User: The target is the F subunit of the vacuolar H+-transporting two-sector ATPase from Methanomicrobiales.

Target sequence: MKVVLLGPQRMVMGFLLGGIHEGYVCEDTEESKKRLEECLVEPDIGIILISQSVADLIPDRVYAARTSPRMIPVVSVIPDEMRRPDTCGV

Starting nanobody, numbered sequentially along the chain: QVQLVESGGGLVQAGDSLRLSCAASGLTDKIYNEGWFRQAPGREREFVASILLFNGSTYGTDSVKGRFAISRDNAKNTMYLQMNSLKPEDTAVYYCAAGEGVTRGDRMNYWGQGTQVTVSS

Co-folded model of the target and the binder:
């Protein structure tokens, strides 16, 4: 079972180092639709992570995927950048 | 169009080293990943190693870790697989591949024709 990230280049590259199996750099609406549709039909993908910026390009498709009953893969929207005041000391 | 051409295969003895080359042409800005795969007779094609084109990060499967090294000459658009301490079980057709996904594994869009590597005991 694989985890896939759809997002901007910096996010995809950073998440690969953190153990995500694969990602797709999505730069526009059509590419975002294409990649999401491809991932939804792949039998070995169990989790699709979508950056907020990609989700904003295709909100109706993301909503449909997240509300599908009993559908694998699980689709989750995550923020493009994490901002927390208490983490700035690194 | 994307084209990948492997070279450098051959017959070697167990313990020998061999370097494979993959010359790429027609790469687009959508190609983020290149890699090596191999297929022995009667077996499914399996992942060997991959490299990300824009930062040079590499990953190799456990069975070749420490023995094979992937590298890339970006000026020549050529990827290499340095294979050391070859074993008879490394005998296979080796394929280079390129993908539009960023992956540590096997989702590739373009494939070469393959080069035979035979390791005799």
């Amino acid at each position: 079972m694989k985890v896939v990230l759809l997002g901007p280049q910096r996010m995809v590259m950073g998440f690969l180092l953190g153990g995500i199996h694969e990602g797709y750099v999505c730069e526009d609406t059509e590419e975002s639709k294409k990649r999401l549709e491809e991932c939804l039909v792949e039998p070995d993908i169990g989790i699709i992570l979508i950056s907020q910026s990609v989700a904003d390009l295709i909100p109706d498709r993301v909503y449909a995927a997240r509300t599908s009953p009993r559908m694998i893969p699980v689709v989750s929207v995550i923020p493009d950048e994490m901002r927390r005041p208490d983490t700035c000391g690194v | 169009q994307v084209q990948l051409v492997e070279s450098g295969g051959g017959l070697v003895q167990a313990g020998d080293s061999l370097r494979l080359s993959c010359a790429a042409s027609g790469l687009t800005d959508k190609i983020y990943n290149e890699g090596w795969f191999r297929q022995a007779p009667g077996r499914e094609r399996e992942f060997v190693a991959s490299i990300l084109l824009f930062n040079g990060s590499t990953y190799g499967t456990d069975s070749v870790k420490g023995r094979f090294a992937i590298s890339r000459d970006n000026a020549k658009n050529t990827m290499y697989l340095q294979m050391n301490s070859l074993k008879p079980e490394d005998t296979a057709v080796y394929y280079c591949a390129a993908g539009e996904g960023v992956t540590r594994g096997d989702r590739m869009n373009y494939w070469g024709q393959g080069t035979q590597v035979t390791v005799s005991s």

Model: All structures and changes in binding here are computed, and none is confirmed by measurement.

User: The first candidate mutates F to R at position 54, N to L at 55 and G to R at 101. Is the predicted complex more or less stable?

Model: Far more stable in the model, so it becomes the incumbent. The start has no reliable placement on the target. Now R54 and L55 in CDR2 lie against target M13, while R101 in CDR3 forms salt bridges with target E22 and E42 and a hydrogen bond to Y24, despite the like charge of nearby K2. The mutations arrive together, so they share the credit.

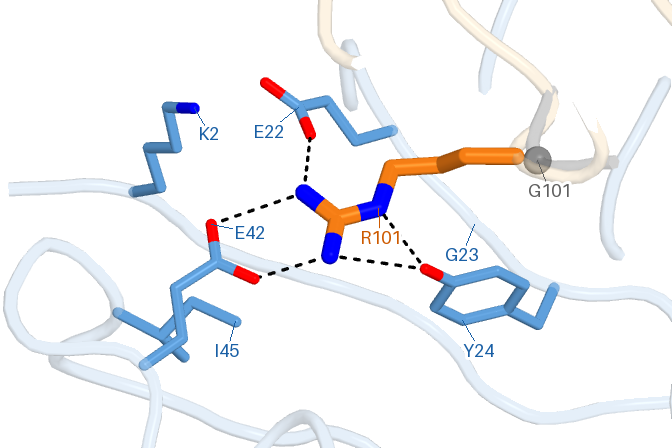
G to R at 101 near target K2, E22, Y24 and E42, with the old side chain gray, the new one orange and target residues blue. Only one of the repeated predictions is pictured each time, with dashes for its possible hydrogen bonds; a bond that most other predictions lack is treated as absent in the text.

User: Does V to Y at position 102 reduce predicted binding?

Model: Yes, sharply. This CDR3 valine rests against target V12, M13 and L16 and makes a backbone hydrogen bond with G23. Tyrosine keeps all that and reaches target V25, and binder T103 gains a hydrogen bond to target E22. However, binder Y32 loses touch with target M13, so the ring may crowd the site.

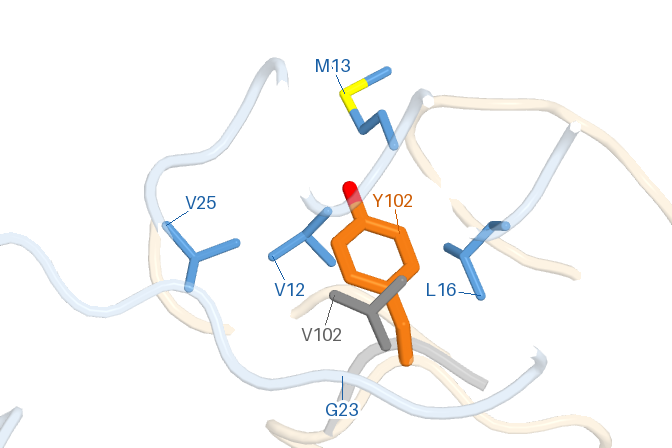
V to Y at 102 among target V12, M13, L16 and V25.

User: Does V to L at position 102 improve the modelled affinity?

Model: No, it drops steeply. Leucine has the same partners as valine, so the contacts don't explain it. With tyrosine's result, this suggests a preference for a compact, beta-branched residue, which suits a backbone pairing with a target strand.

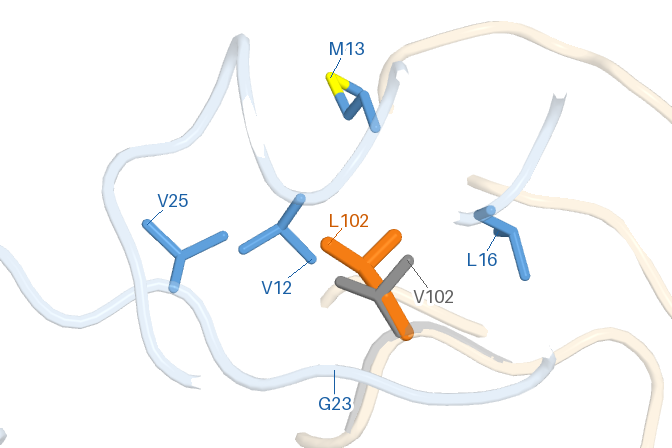
V to L at 102 beside target V12, M13, L16 and G23.

User: I need a binder at least as good as the incumbent. Does R to P at position 101 clear that bar?

Model: No, it is predicted to fall far short, with no dependable binding mode. Proline cannot supply arginine's bonds to target E22, E42 and Y24, and it constrains the backbone.

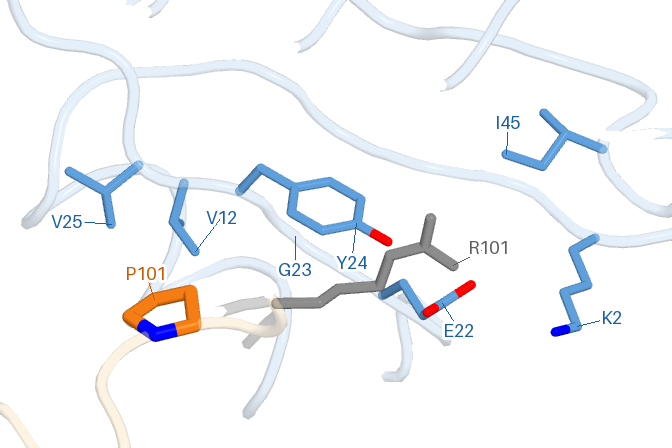
R to P at 101 near target E22, G23 and Y24.

User: With R to M at position 54, is the complex more or less stable?

Model: About equally stable by prediction, so the incumbent keeps arginine. Methionine preserves the contact with target M13 and adds Q9. A long, flexible side chain seems to matter more here than charge.

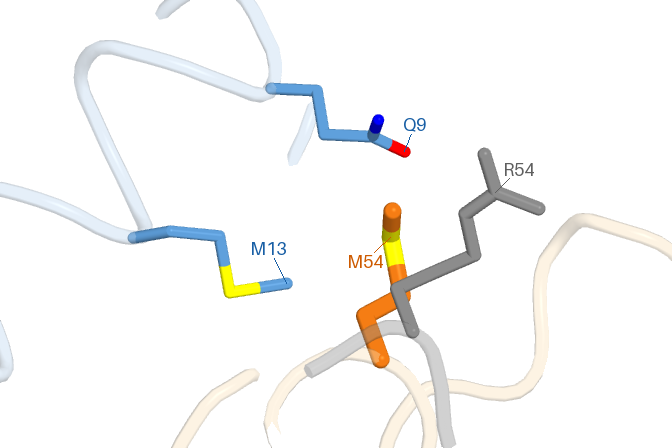
R to M at 54 beside target Q9 and M13.

User: Does E to K at position 100 reduce binding?

Model: Yes, the predicted loss is large, and the binder's placement becomes uncertain. E100 in CDR3 forms a salt bridge with target R35, and lysine probably turns that attraction into repulsion.

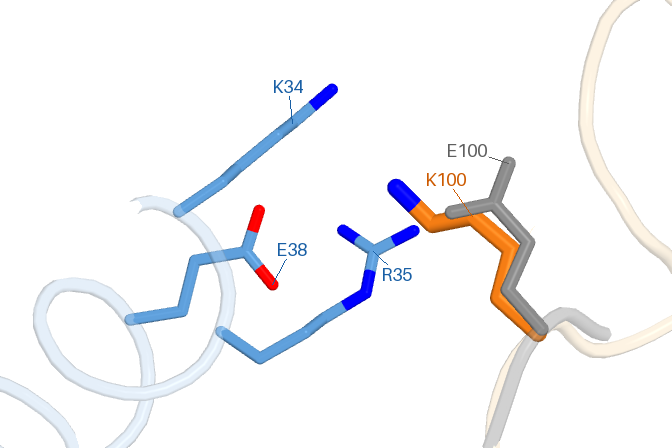
E to K at 100 near target K34, R35 and E38.

User: Does R to K at position 101 improve affinity?

Model: No, predicted affinity falls heavily. Lysine keeps the salt bridges to target E22 and E42, and binder T103 gains a hydrogen bond to that E22, but the hydrogen bond to target Y24 disappears. Charge alone appears insufficient: arginine's broad guanidinium group can serve more partners at once.

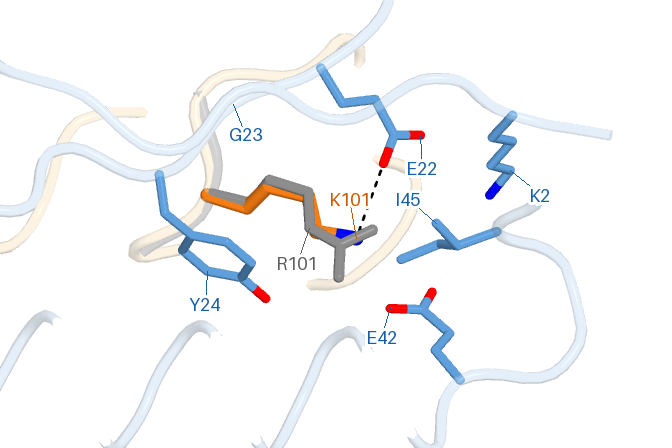
R to K at 101 near target E22, Y24 and E42.

User: Does R to D at position 104 at least match the incumbent?

Model: No, it falls far short in the prediction and has no clear docking position. R104 in CDR3 only grazes target L16 and H21, which hardly explains so large a loss. Aspartate may be repelled by the target's acidic patch around E22 and E42.

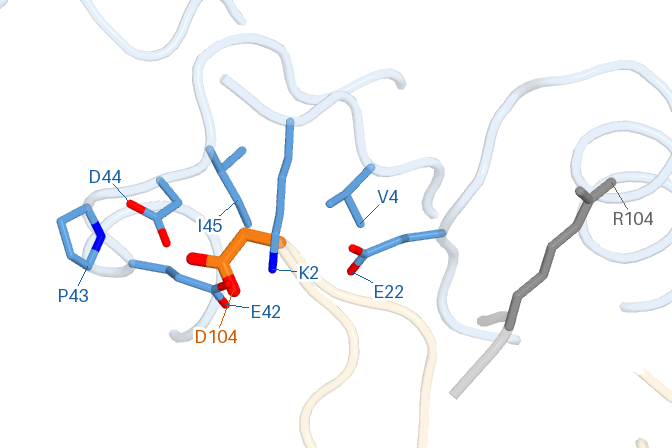
R to D at 104, laid onto the earlier design's pose, with target K2, E22, E42 and D44.

User: Would R to F at position 101 make the complex more or less stable?

Model: Far less stable, the model predicts, and it cannot place the binder reliably. Phenylalanine could in principle lean on target Y24, but it offers neither a hydrogen bond nor a charge for E22 and E42.

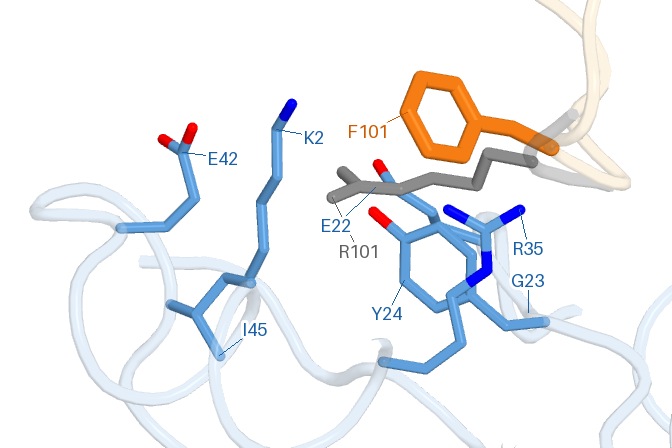
R to F at 101 near target E22, Y24 and E42.

User: Does T to S at position 103 reduce binding?

Model: No, predicted binding increases, and this candidate becomes the incumbent. Both residues sit against target E22, so the contacts don't account for the gain. Dropping a methyl group may let CDR3 settle more comfortably.

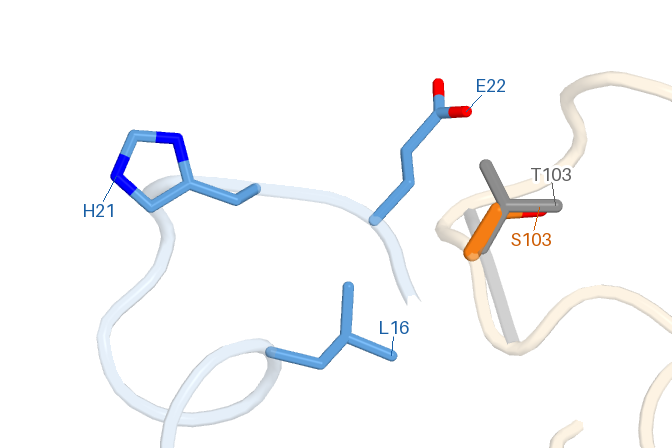
T to S at 103 near target L16, H21 and E22.

User: Does L to N at position 52 improve affinity?

Model: Yes, predicted affinity improves, and the mutation is carried forward. This CDR2 leucine presses against target L16, whereas asparagine just brushes M13 and L16. Binder R104 settles against target H21, while binder E100, R101 and V102 lose close packing with target R35, E22 and M13 respectively, though the salt bridges persist. The gain may come from a small repositioning of the loops.

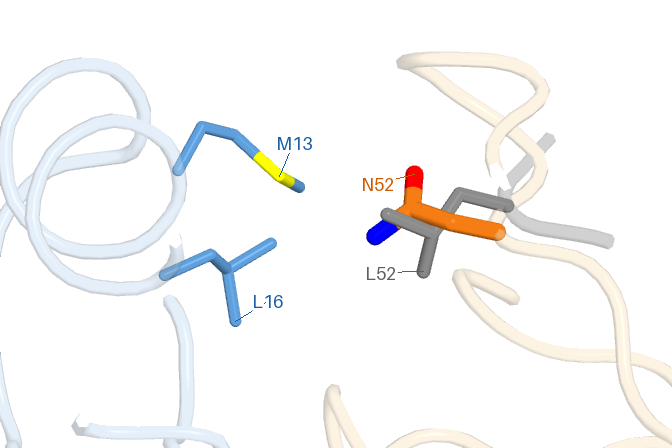
L to N at 52 beside target M13 and L16.

User: Take Y to F at position 32, R to P at 101 and V to F at 102. Is that at least as good as the incumbent?

Model: No, it is predicted to be far worse, with no trustworthy placement. In the incumbent, Y32 in CDR1 touches target M13 and V25, R101 bonds to target E22, E42 and Y24, and V102 meets target V12 and L16. Proline at 101 is damaging by itself in an earlier candidate, so the other mutations cannot be judged.

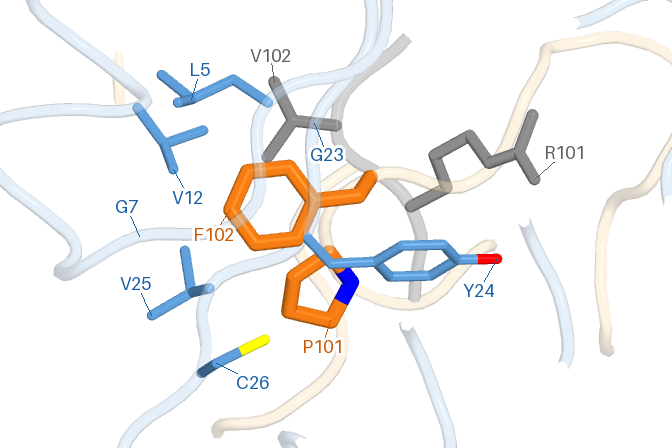
V to F at 102 and R to P at 101, laid onto the earlier design's pose, near target V12, G23, Y24 and V25.

User: With S back to T at position 103, is the complex more or less stable?

Model: Less stable, by prediction, so serine stays. Serine now only skims target H21 and E22, while threonine hydrogen-bonds to E22. The smaller residue is thus favored with either L or N at binder position 52, and an added hydrogen bond need not mean a better design.

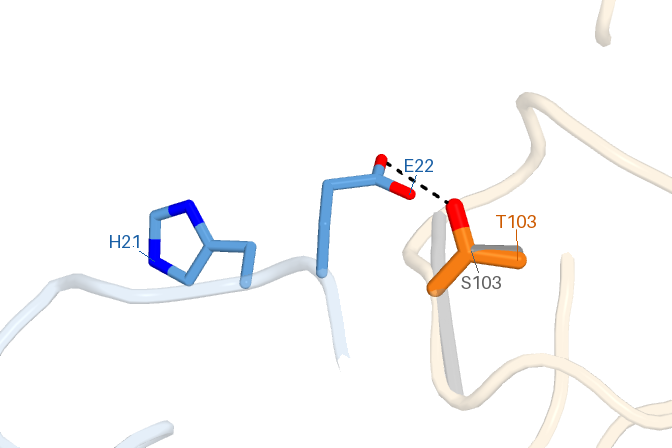
S to T at 103 beside target H21 and E22.

User: Do R to M at position 54, R to K at 101 and V to Y at 102 together reduce binding?

Model: Yes, predicted binding drops greatly, and no binding mode is convincing. The original residues contact target Q9 and M13, the E22, Y24 and E42 cluster, and V12 and L16 respectively. Singly, the methionine is about neutral and the other two are costly, so the CDR3 mutations are the likelier cause.

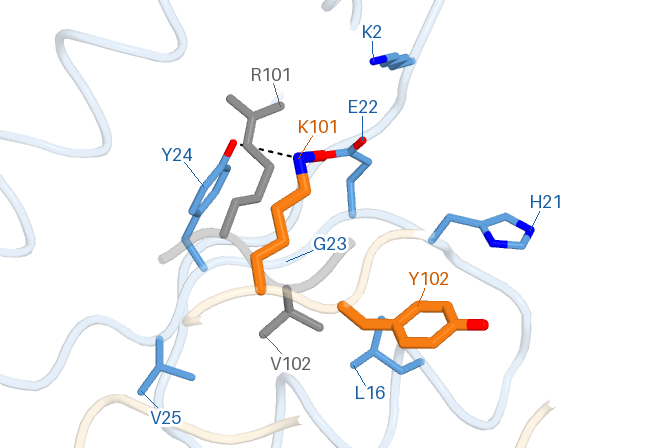
R to K at 101 and V to Y at 102 near target L16, E22, Y24 and V25.

User: Does R to S at position 54 improve affinity?

Model: No, computed affinity drops sharply, and the docking becomes unreliable. In the incumbent, R54 lies along target Q9 and M13. Methionine can reach both as well, but serine is probably too short.

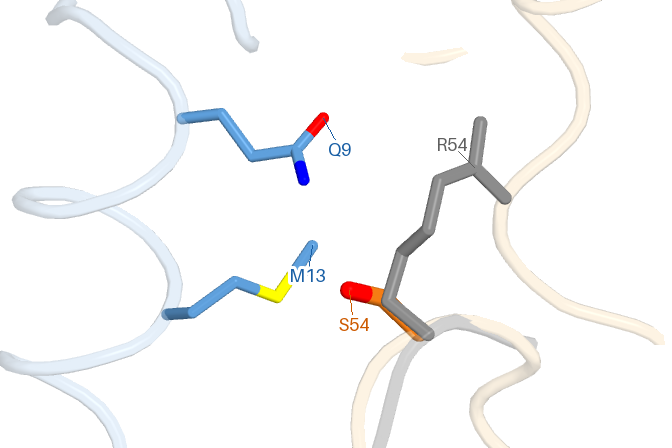
R to S at 54, laid onto the earlier design's pose, near target Q9 and M13.

User: Does S to P at position 103, with R to S at 104 and D to A at 106, match or beat the incumbent?

Model: No, it is predicted to fall far short, without a credible placement. S103 makes only light contact, but R104 hydrogen-bonds to target H21, and D106 forms a salt bridge with target K2, though close to acidic E22 and E42. Losing those bonds or stiffening CDR3 with proline could each contribute.

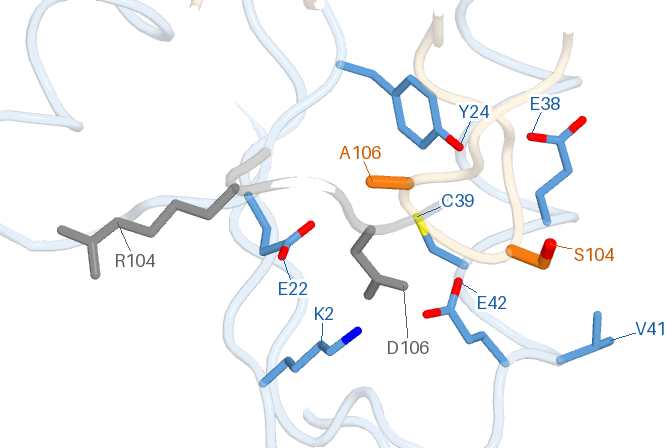
D to A at 106 and R to S at 104, laid onto the earlier design's pose, with target K2, E22 and E42.

User: Which design is best overall, and what does this target want?

Model: The best carries N52, R54, L55, R101 and S103. It is predicted to bind far better than the start, with a confidently modelled interface.

Final sequence: QVQLVESGGGLVQAGDSLRLSCAASGLTDKIYNEGWFRQAPGREREFVASINLRLGSTYGTDSVKGRFAISRDNAKNTMYLQMNSLKPEDTAVYYCAAGERVSRGDRMNYWGQGTQVTVSS

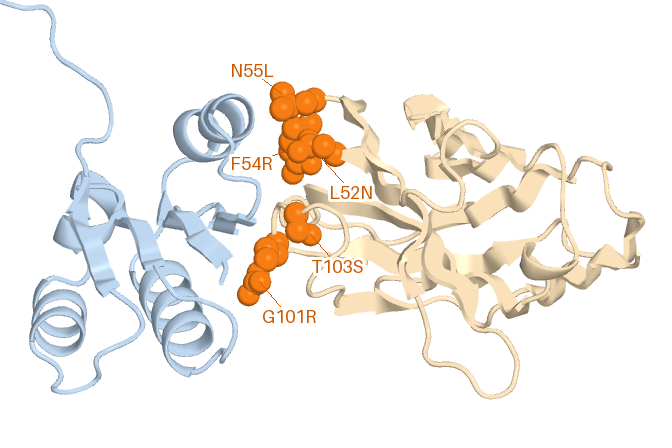
The whole final complex, with the target pale blue, the binder pale orange and side chains that differ from the start as orange spheres.

The predictions favor a CDR3 that combines matched charges with a close fit. Binder position 101 needs arginine to engage target E22, E42 and Y24 together. Position 102 favors compact valine against target V12 and L16, with its backbone bonded to G23. Position 100 favors an acid facing target R35, and 104 favors arginine beside target H21.

In CDR2, position 54 wants a long side chain, arginine or methionine, across target Q9 and M13. Asparagine is preferred to leucine at 52, and serine to threonine at 103. Binder Y32 and L55 also cover target M13, and binder K30, D106 and R107 form salt bridges with target E31, K2 and E42 respectively, though none of these is tested alone.

The predictions argue against reversing the charge at 100 or 104, replacing arginine at 101 even with lysine, enlarging 102, or shortening 54 to serine.